Fitting a minibinder to a bacterial STAS/SEC14 domain protein

How do you cover a protein surface that mixes oily side chains with charged ones? On this bacterial STAS/SEC14 domain-containing protein, aromatic rings and valines lie beside arginines and asparagines. Burying nonpolar groups is generally favorable, but polar groups that lose their water need new partners.

The target sequence: MSIQYTTRTDGNILFVRASGFDENLEDVEKYAQGVIDATLQHGTTLVLCDETALDYRLGTVDTYAVGKFLASRVPRVFKIAIVCNPTFNADARFYENVVVNRGLNLRMFSDIEKARSWLTETERN

The starting minibinder, 66 residues long: NNFENFTDEDFEKLLEFVKLLIEFEDEGGELTEEIEEKRIKIQSKFPDFFRDFPQFLEVFEAIVAQ

In silico complex, binder last:
């Protein structure tokens, strides 16, 4: 798998640190499923994925497919913050739009402290 | 990808495009003329957006080909 990641918990948050690169849809799906499984195993619903060291190479068509896959697998009680390298901001915004329009509570960031703040604030919309 | 200057306006266009794309896929867009009309409508509404970000037009075309 071209994506390497580690997980740890701190209170009610699963922290994920990912690195490497996404080559294809299958590798991203395996990574996503692994994070979902870890979140469920630890009994958490808050997830912070630090992907700043992950090189986004997936094309736009496959990125759309990843968003569709994720929406089919993630329990809706999850709240997910993903932090990416700022050079991928528009790719991140496209992905976020796909998953949010499919019902996920997921947001992309380029600043881990903003991501942490959003993740832990009271949900008031 | 050339997204360094992705503006709030570009984001609003992207949001609208993604909504249309998902709605189209969920409806099972079988009519080629209807699909082409939706693509032309989006392209004519946002000519600079698809010129600057052709990858989003490619996504629409890929879904149409399914």

The binder faces the target mainly with helices 1 and 4 and its N-terminal loop. Each variant is built on the best design so far, the baseline, and compared with it. Nothing here is measured: structures and outcomes alike are computed predictions.

Q: Should I prioritize D8E with I63L? Binder D8, in helix 1, has no lasting target contact, while I63, in helix 4, rests against target Y64.

A: Yes, predicted binding rises sharply, and both replacements enter the baseline. E8 forms a salt bridge with target R93, probably thanks to glutamate's longer reach, and L63 stays against Y64. The pose also shifts, bringing binder F11 to target E96 and N97, so the credit cannot be divided.

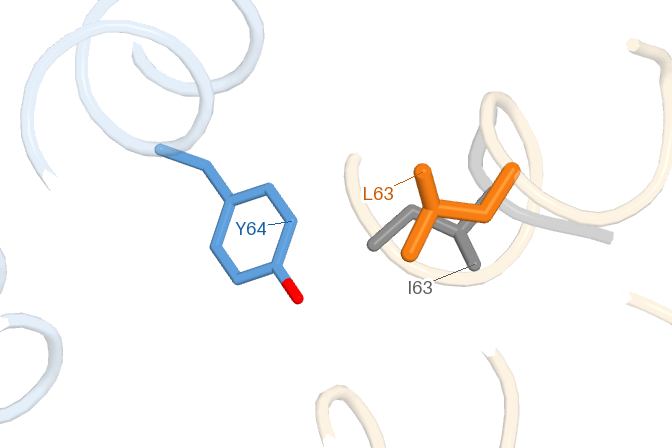
I63L beside target Y64, with the old side chain gray, the new one orange and the target blue. In every panel, a dashed line is a polar contact in that particular model; the discussion ignores those that don't recur across predictions.

Q: Is it correct that F6W with L14Y outperforms the baseline? Binder F6, in the loop, touches target A90 and R93, and L14, in helix 1, meets target F94 and N97.

A: No, it is predicted to underperform badly. No reliable pose emerges. Both side chains grow, so crowding is plausible, but there are no contacts to confirm it.

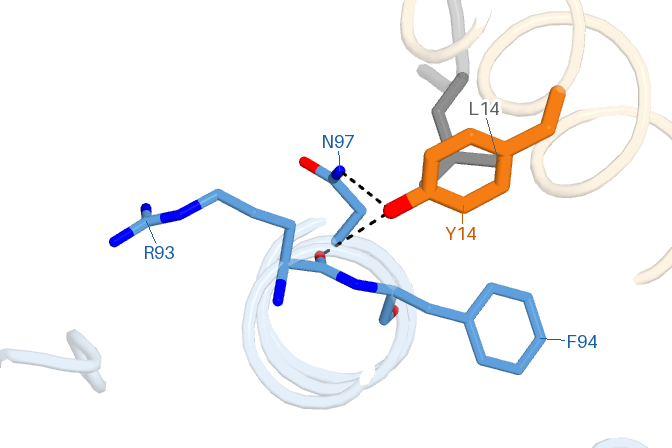
L14Y with target R93, F94 and N97.

Q: Does V59A tend to improve or spoil binding? Binder V59, in helix 4, nestles among target T60, V61, Y64 and F94.

A: It spoils predicted binding severely. A59 only grazes V61, and the binder shifts. Valine's two extra methyl groups probably fill a nonpolar space and help seat the helix.

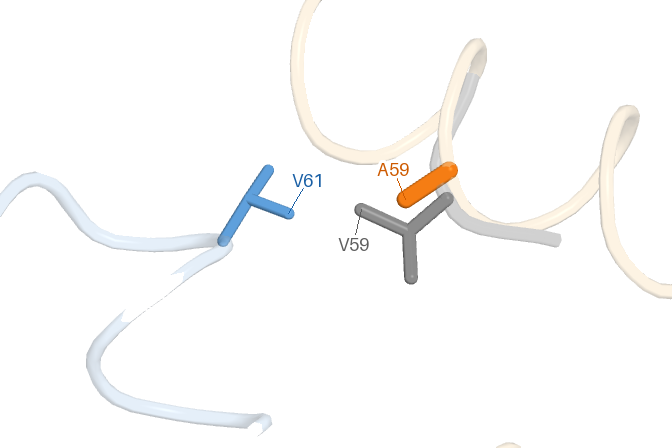
V59A near target V61, with the old binder laid onto the new pose.

Q: Is the F11T variant a weaker or stronger partner? Binder F11, in helix 1, lies against target R93, E96 and N97, with a backbone hydrogen bond to N97.

A: Much weaker, the prediction says. T11 scarcely reaches R93 and N97, and binder E8 loses its salt bridge. The broad ring seems to brace this region by covering the carbon portions of polar side chains.

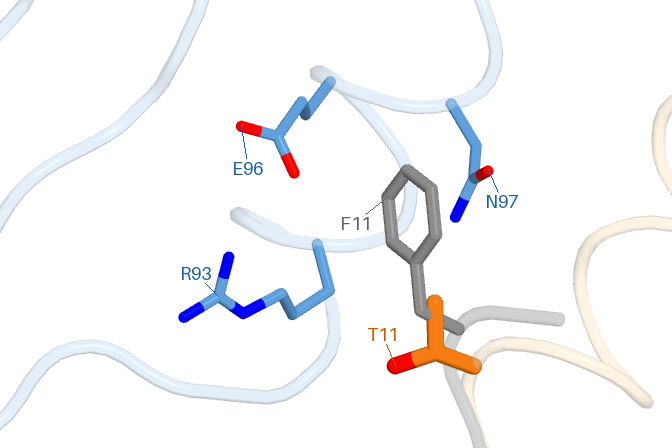
F11T with target R93, E96 and N97.

Q: Would I22D with V59Y be a gain or a loss? Binder I22, in helix 1, touches target N101 and R102, while V59 sits among target T60, V61, Y64 and F94.

A: A predicted loss. In a different pose, D22 makes a hydrogen bond to Y64 and a salt bridge to R102, while Y59 keeps only V61 and Y64. Tyrosine may be too large for valine's place, though either replacement could be responsible.

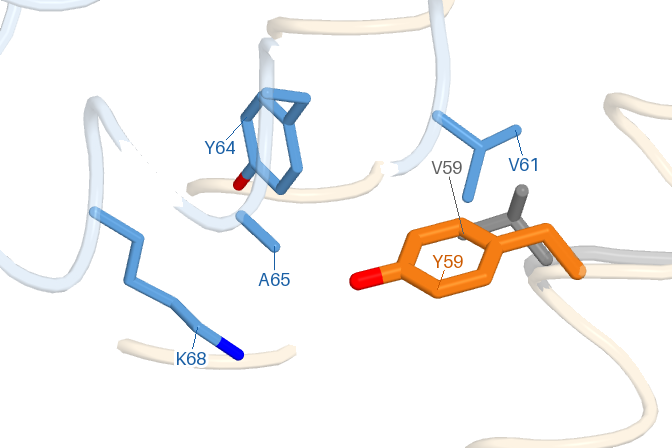
V59Y with target V61, Y64, A65 and K68, the old binder overlaid on the new pose.

Q: Should E8K with F56W go high on my list? Binder E8 pairs with target R93, and F56, in helix 4, leans on target T60 and F94.

A: No, predicted binding falls steeply, leaving no trustworthy pose. Lysine could repel R93 and tryptophan could crowd F94, but the two effects cannot be separated.

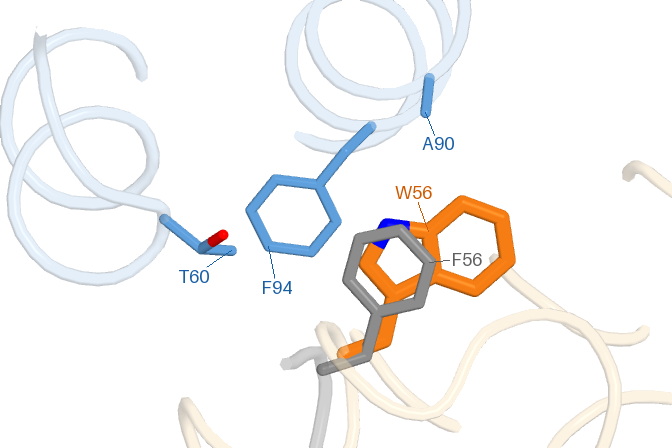
F56W with target T60, A90 and F94.

Q: Is it fair to say that V18H with F56L beats the baseline? Binder V18, in helix 1, contacts target F94, N97, V98 and N101, and F56 contacts target T60 and F94.

A: No, it is predicted to do worse. The pose shifts, and H18 touches target Y64 and V98 and hydrogen bonds to N97, but leaves F94. L56 hardly reaches T60 or F94. Poorer coverage of F94 by both positions is a likely cause.

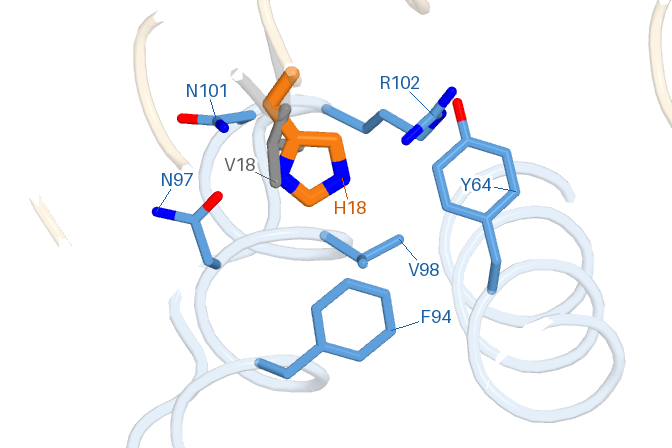
V18H among target Y64, F94, N97, V98, N101 and R102.

Q: Could you tell me whether L15T helps or harms binding? Binder L15, in helix 1, only brushes target N97 and N101.

A: It helps, by the prediction, and joins the baseline. T15 hydrogen bonds to N97, although binder V18 loses touch with N101. A small hydroxyl-bearing side chain probably suits this polar spot better than a loosely placed leucine.

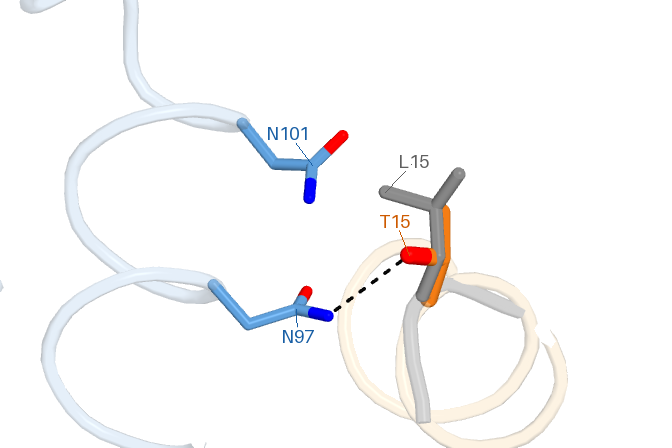
L15T with target N97 and N101.

Q: Does N5D with L14Q make a weaker or stronger partner? Binder N5, in the loop, grazes target N89, and L14 lies against target F94 and N97.

A: Apparently neither: predicted binding is about level, and the baseline stays. D5 has no steady partner. Q14 keeps leucine's contacts and adds a hydrogen bond to N97, which may only repay the cost of taking its amide out of water.

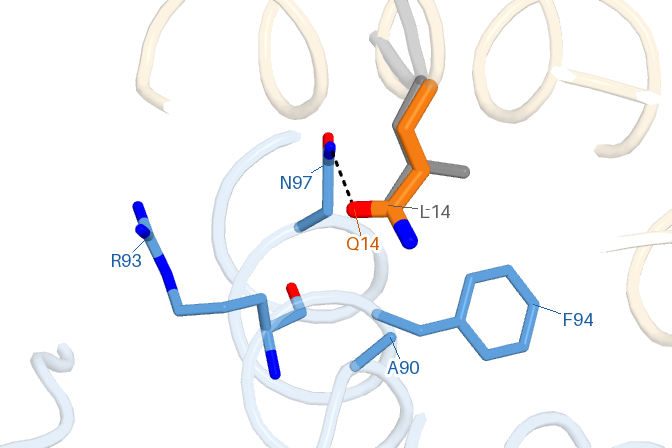
L14Q with target A90, R93, F94 and N97.

Q: Would F6V be a gain or a loss? This binder loop residue rests on target A90 and R93.

A: A loss in predicted binding. V6 keeps both neighbors and adds a backbone hydrogen bond to target N89, but binder N1 leaves target F109. The smaller side chain probably covers less surface, even with the same partners.

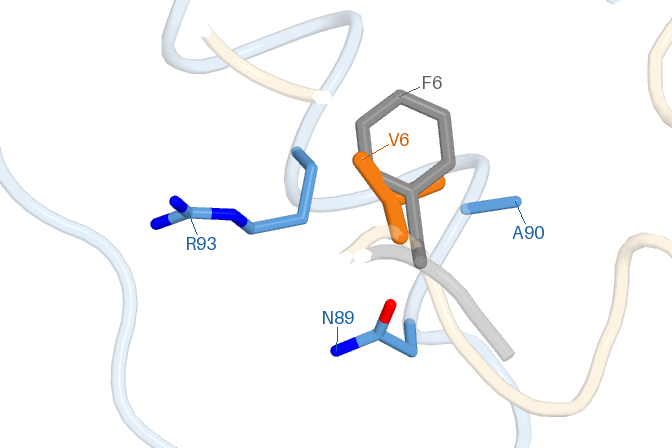
F6V with target N89, A90 and R93.

Q: Should I prioritize F3P with K19I? Binder F3, in the loop, tucks among target C84, P86, N89, A92, R93, M108 and F109. K19, in helix 1, touches target N101.

A: There is no particular reason to, as predicted binding is about unchanged and the baseline stands. P3 has no steady contact, I19 only skims N101, and binder N1 lets go of M108 and F109. The contacts do not explain why so much can be lost so cheaply.

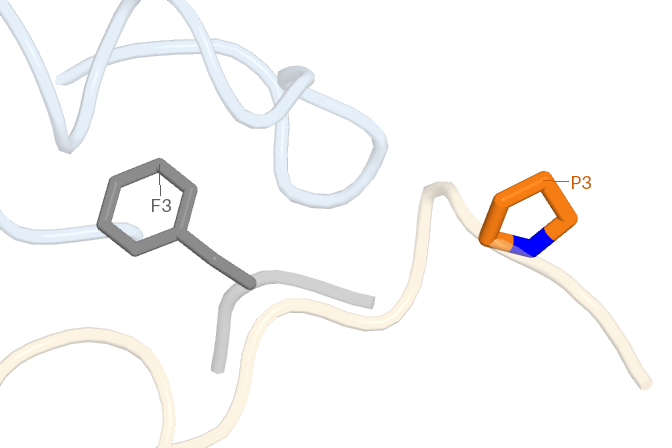
F3P, with the old binder laid onto the new pose and no target residue near enough to draw.

Q: Is it correct that Q55Y with V59N outperforms the baseline? In binder helix 4, Q55 touches target T60, and V59 meets target T60, V61, Y64 and F94.

A: No, it is predicted to fall far behind. Y55 reaches target A90 and hydrogen bonds to D91. N59 hydrogen bonds to T60 and keeps F94, but gives up V61 and Y64. Lost nonpolar packing would fit the V59A result, though Y55 may contribute.

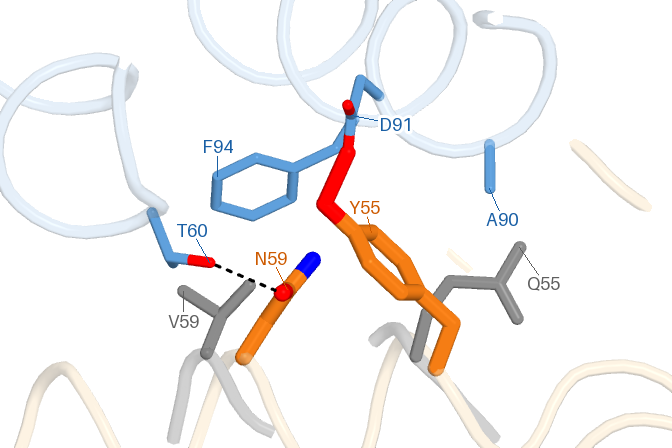
V59N and Q55Y with target T60, A90, D91 and F94, the old binder overlaid on the new pose.

Q: Does L14Q with E25D tend to improve or spoil binding? Binder L14 touches target F94 and N97. E25, also in helix 1, hydrogen bonds to target Y64 and forms salt bridges with K68 and R102.

A: It improves predicted binding, and both replacements are carried forward. Q14 adds its hydrogen bond to N97, D25 keeps glutamate's partners, and binder D26 gains a salt bridge to R102. Binder L21 moves from Y64 to F94. The shorter acid may let the helix settle closer. Since L14Q is neutral alongside N5D, E25D or the pairing may matter, but neither replacement is tested alone.

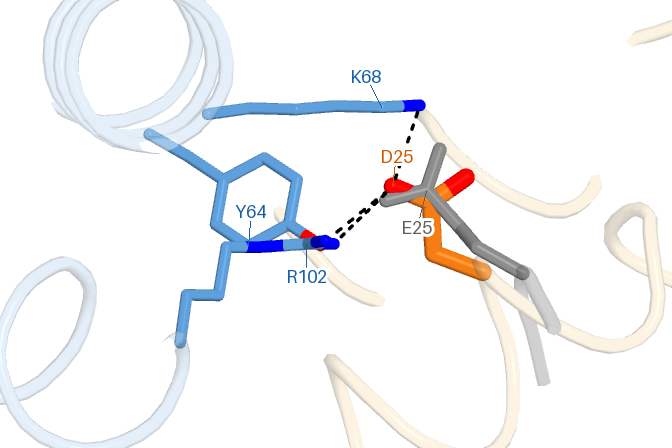
E25D with target Y64, K68 and R102.

Q: Is F3L with V18H a weaker or stronger partner? Binder F3 now contacts target C84, P86, N89, R93, M108, F109 and S110, while V18 meets target F94, N97 and V98.

A: Far weaker, as modelled. L3 keeps some of those neighbors and makes backbone hydrogen bonds to N89 and R93. H18 again bonds to N97 and abandons F94. Because losing F3 is tolerated in another variant, histidine is the likelier culprit.

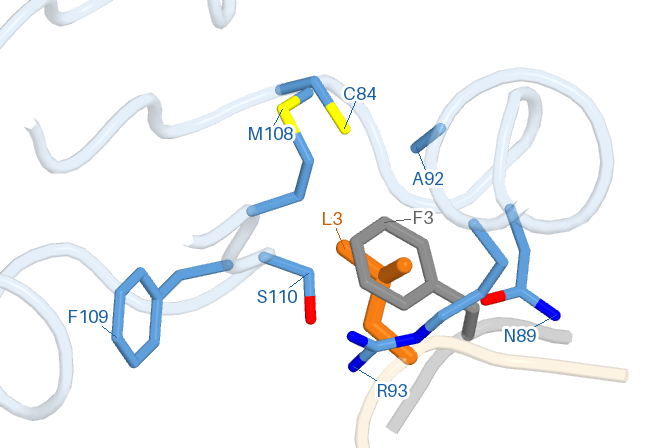
F3L with target C84, N89, A92, R93, M108, F109 and S110.

Q: Would F56D with L63D be a gain or a loss? In binder helix 4, F56 lies on target T60 and F94, and L63 on target Y64.

A: A large predicted loss. D56 only brushes F94, and D63 has no lasting contact. Short, charged side chains prefer water, so they probably make poor covers for these rings.

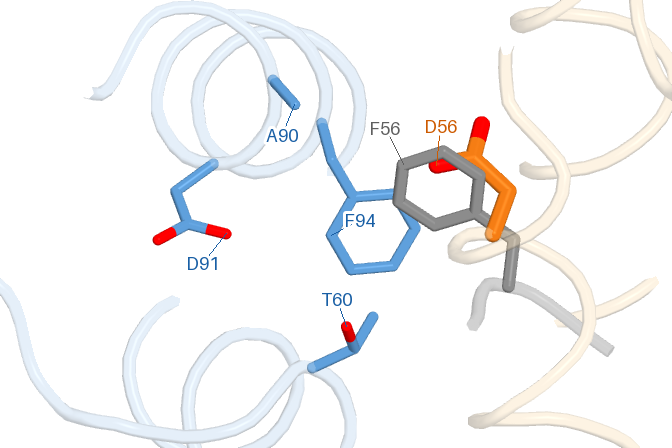
F56D with target T60, A90, D91 and F94.

Q: Is L21W worth prioritizing? Binder L21, in helix 1, rests against target F94.

A: No, predicted binding falls. W21 spreads across target T60, V61, Y64 and F94, but binder V59 loses Y64 and F94. The large ring seems to gain its contacts by displacing a well-fitted neighbor.

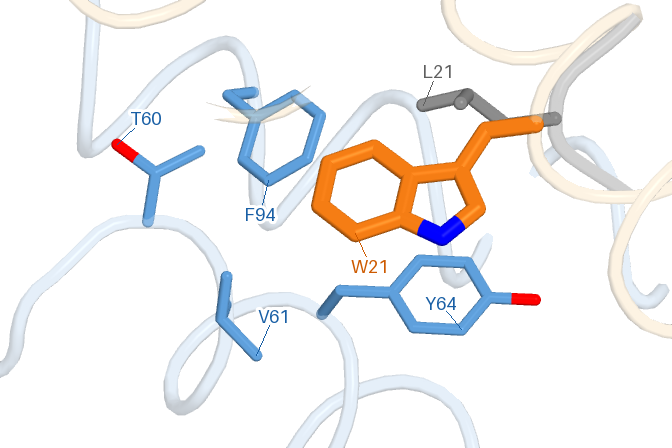
L21W with target T60, V61, Y64 and F94.

Q: Is it accurate to say that E8W with Q14Y beats the baseline? Binder E8 pairs with target R93, and Q14 touches target F94 and hydrogen bonds to N97.

A: No, it is predicted to do much worse. W8 finds no steady partner, Y14 touches only R93, and binder F11 loses its R93 contact and its bond to N97. The missing salt bridge and the added bulk may both count.

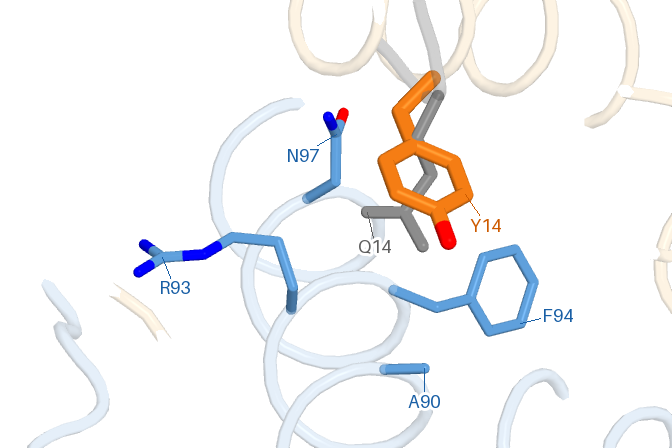
Q14Y with target A90, R93, F94 and N97.

Q: Would Q14L with V59F improve or spoil binding? Binder Q14 engages target F94 and N97, while V59 fits among target T60, V61, Y64 and F94.

A: It spoils predicted binding badly, and no dependable pose results. Leucine serves at position 14 in earlier baselines, so an oversized ring at 59 is the more plausible cause.

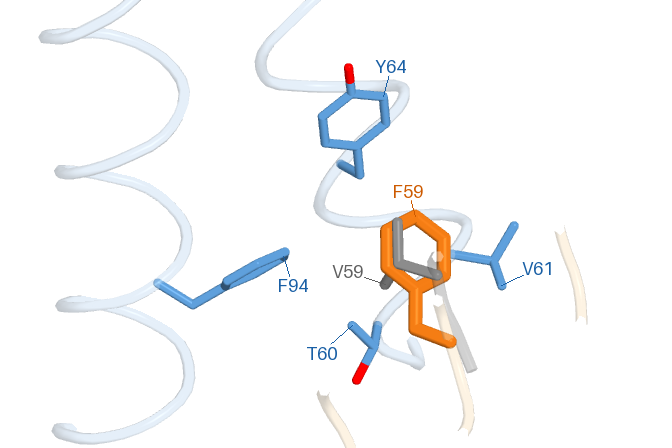
V59F with target T60, V61, Y64 and F94.

The best design carries D8E, L14Q, L15T, E25D and I63L, and is predicted to bind far better than the start, with a confidently modelled interface.

Its sequence: NNFENFTEEDFEKQTEFVKLLIEFDDEGGELTEEIEEKRIKIQSKFPDFFRDFPQFLEVFEALVAQ

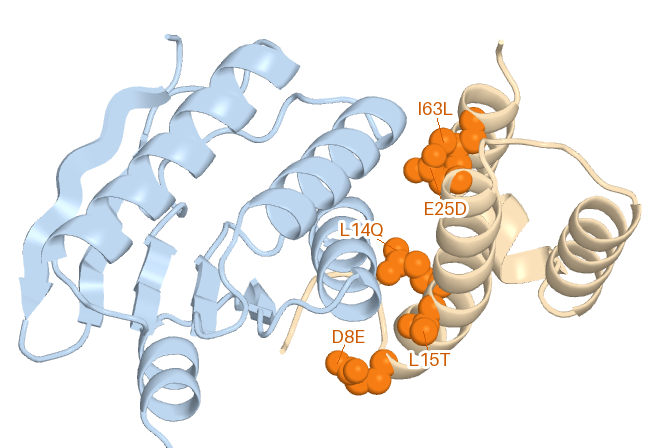
The final complex, with the target pale blue, the binder pale orange and the side chains that differ from the start as orange spheres.

What does this target want? The predictions favor a closely fitted nonpolar core over target T60, V61, Y64 and F94, supplied by binder V18, L21, F56, V59 and L63. The clearest evidence is at 59, where alanine alone is very costly and every variant with a larger or polar residue also loses. They also favor phenylalanine at binder positions 6 and 11, lying along target R93.

Around that core, the favored design matches polar partners: binder E8 with target R93, Q14 and T15 with target N97, and D25 with target Y64, K68 and R102. Of these, only T15 is tested alone. The predictions argue against bulky rings at 14, 21 and 59, and against polar or charged residues at 18, 56, 59 and 63, although most of that evidence comes from paired replacements. They favor new hydrogen bonds where the nonpolar core stays intact.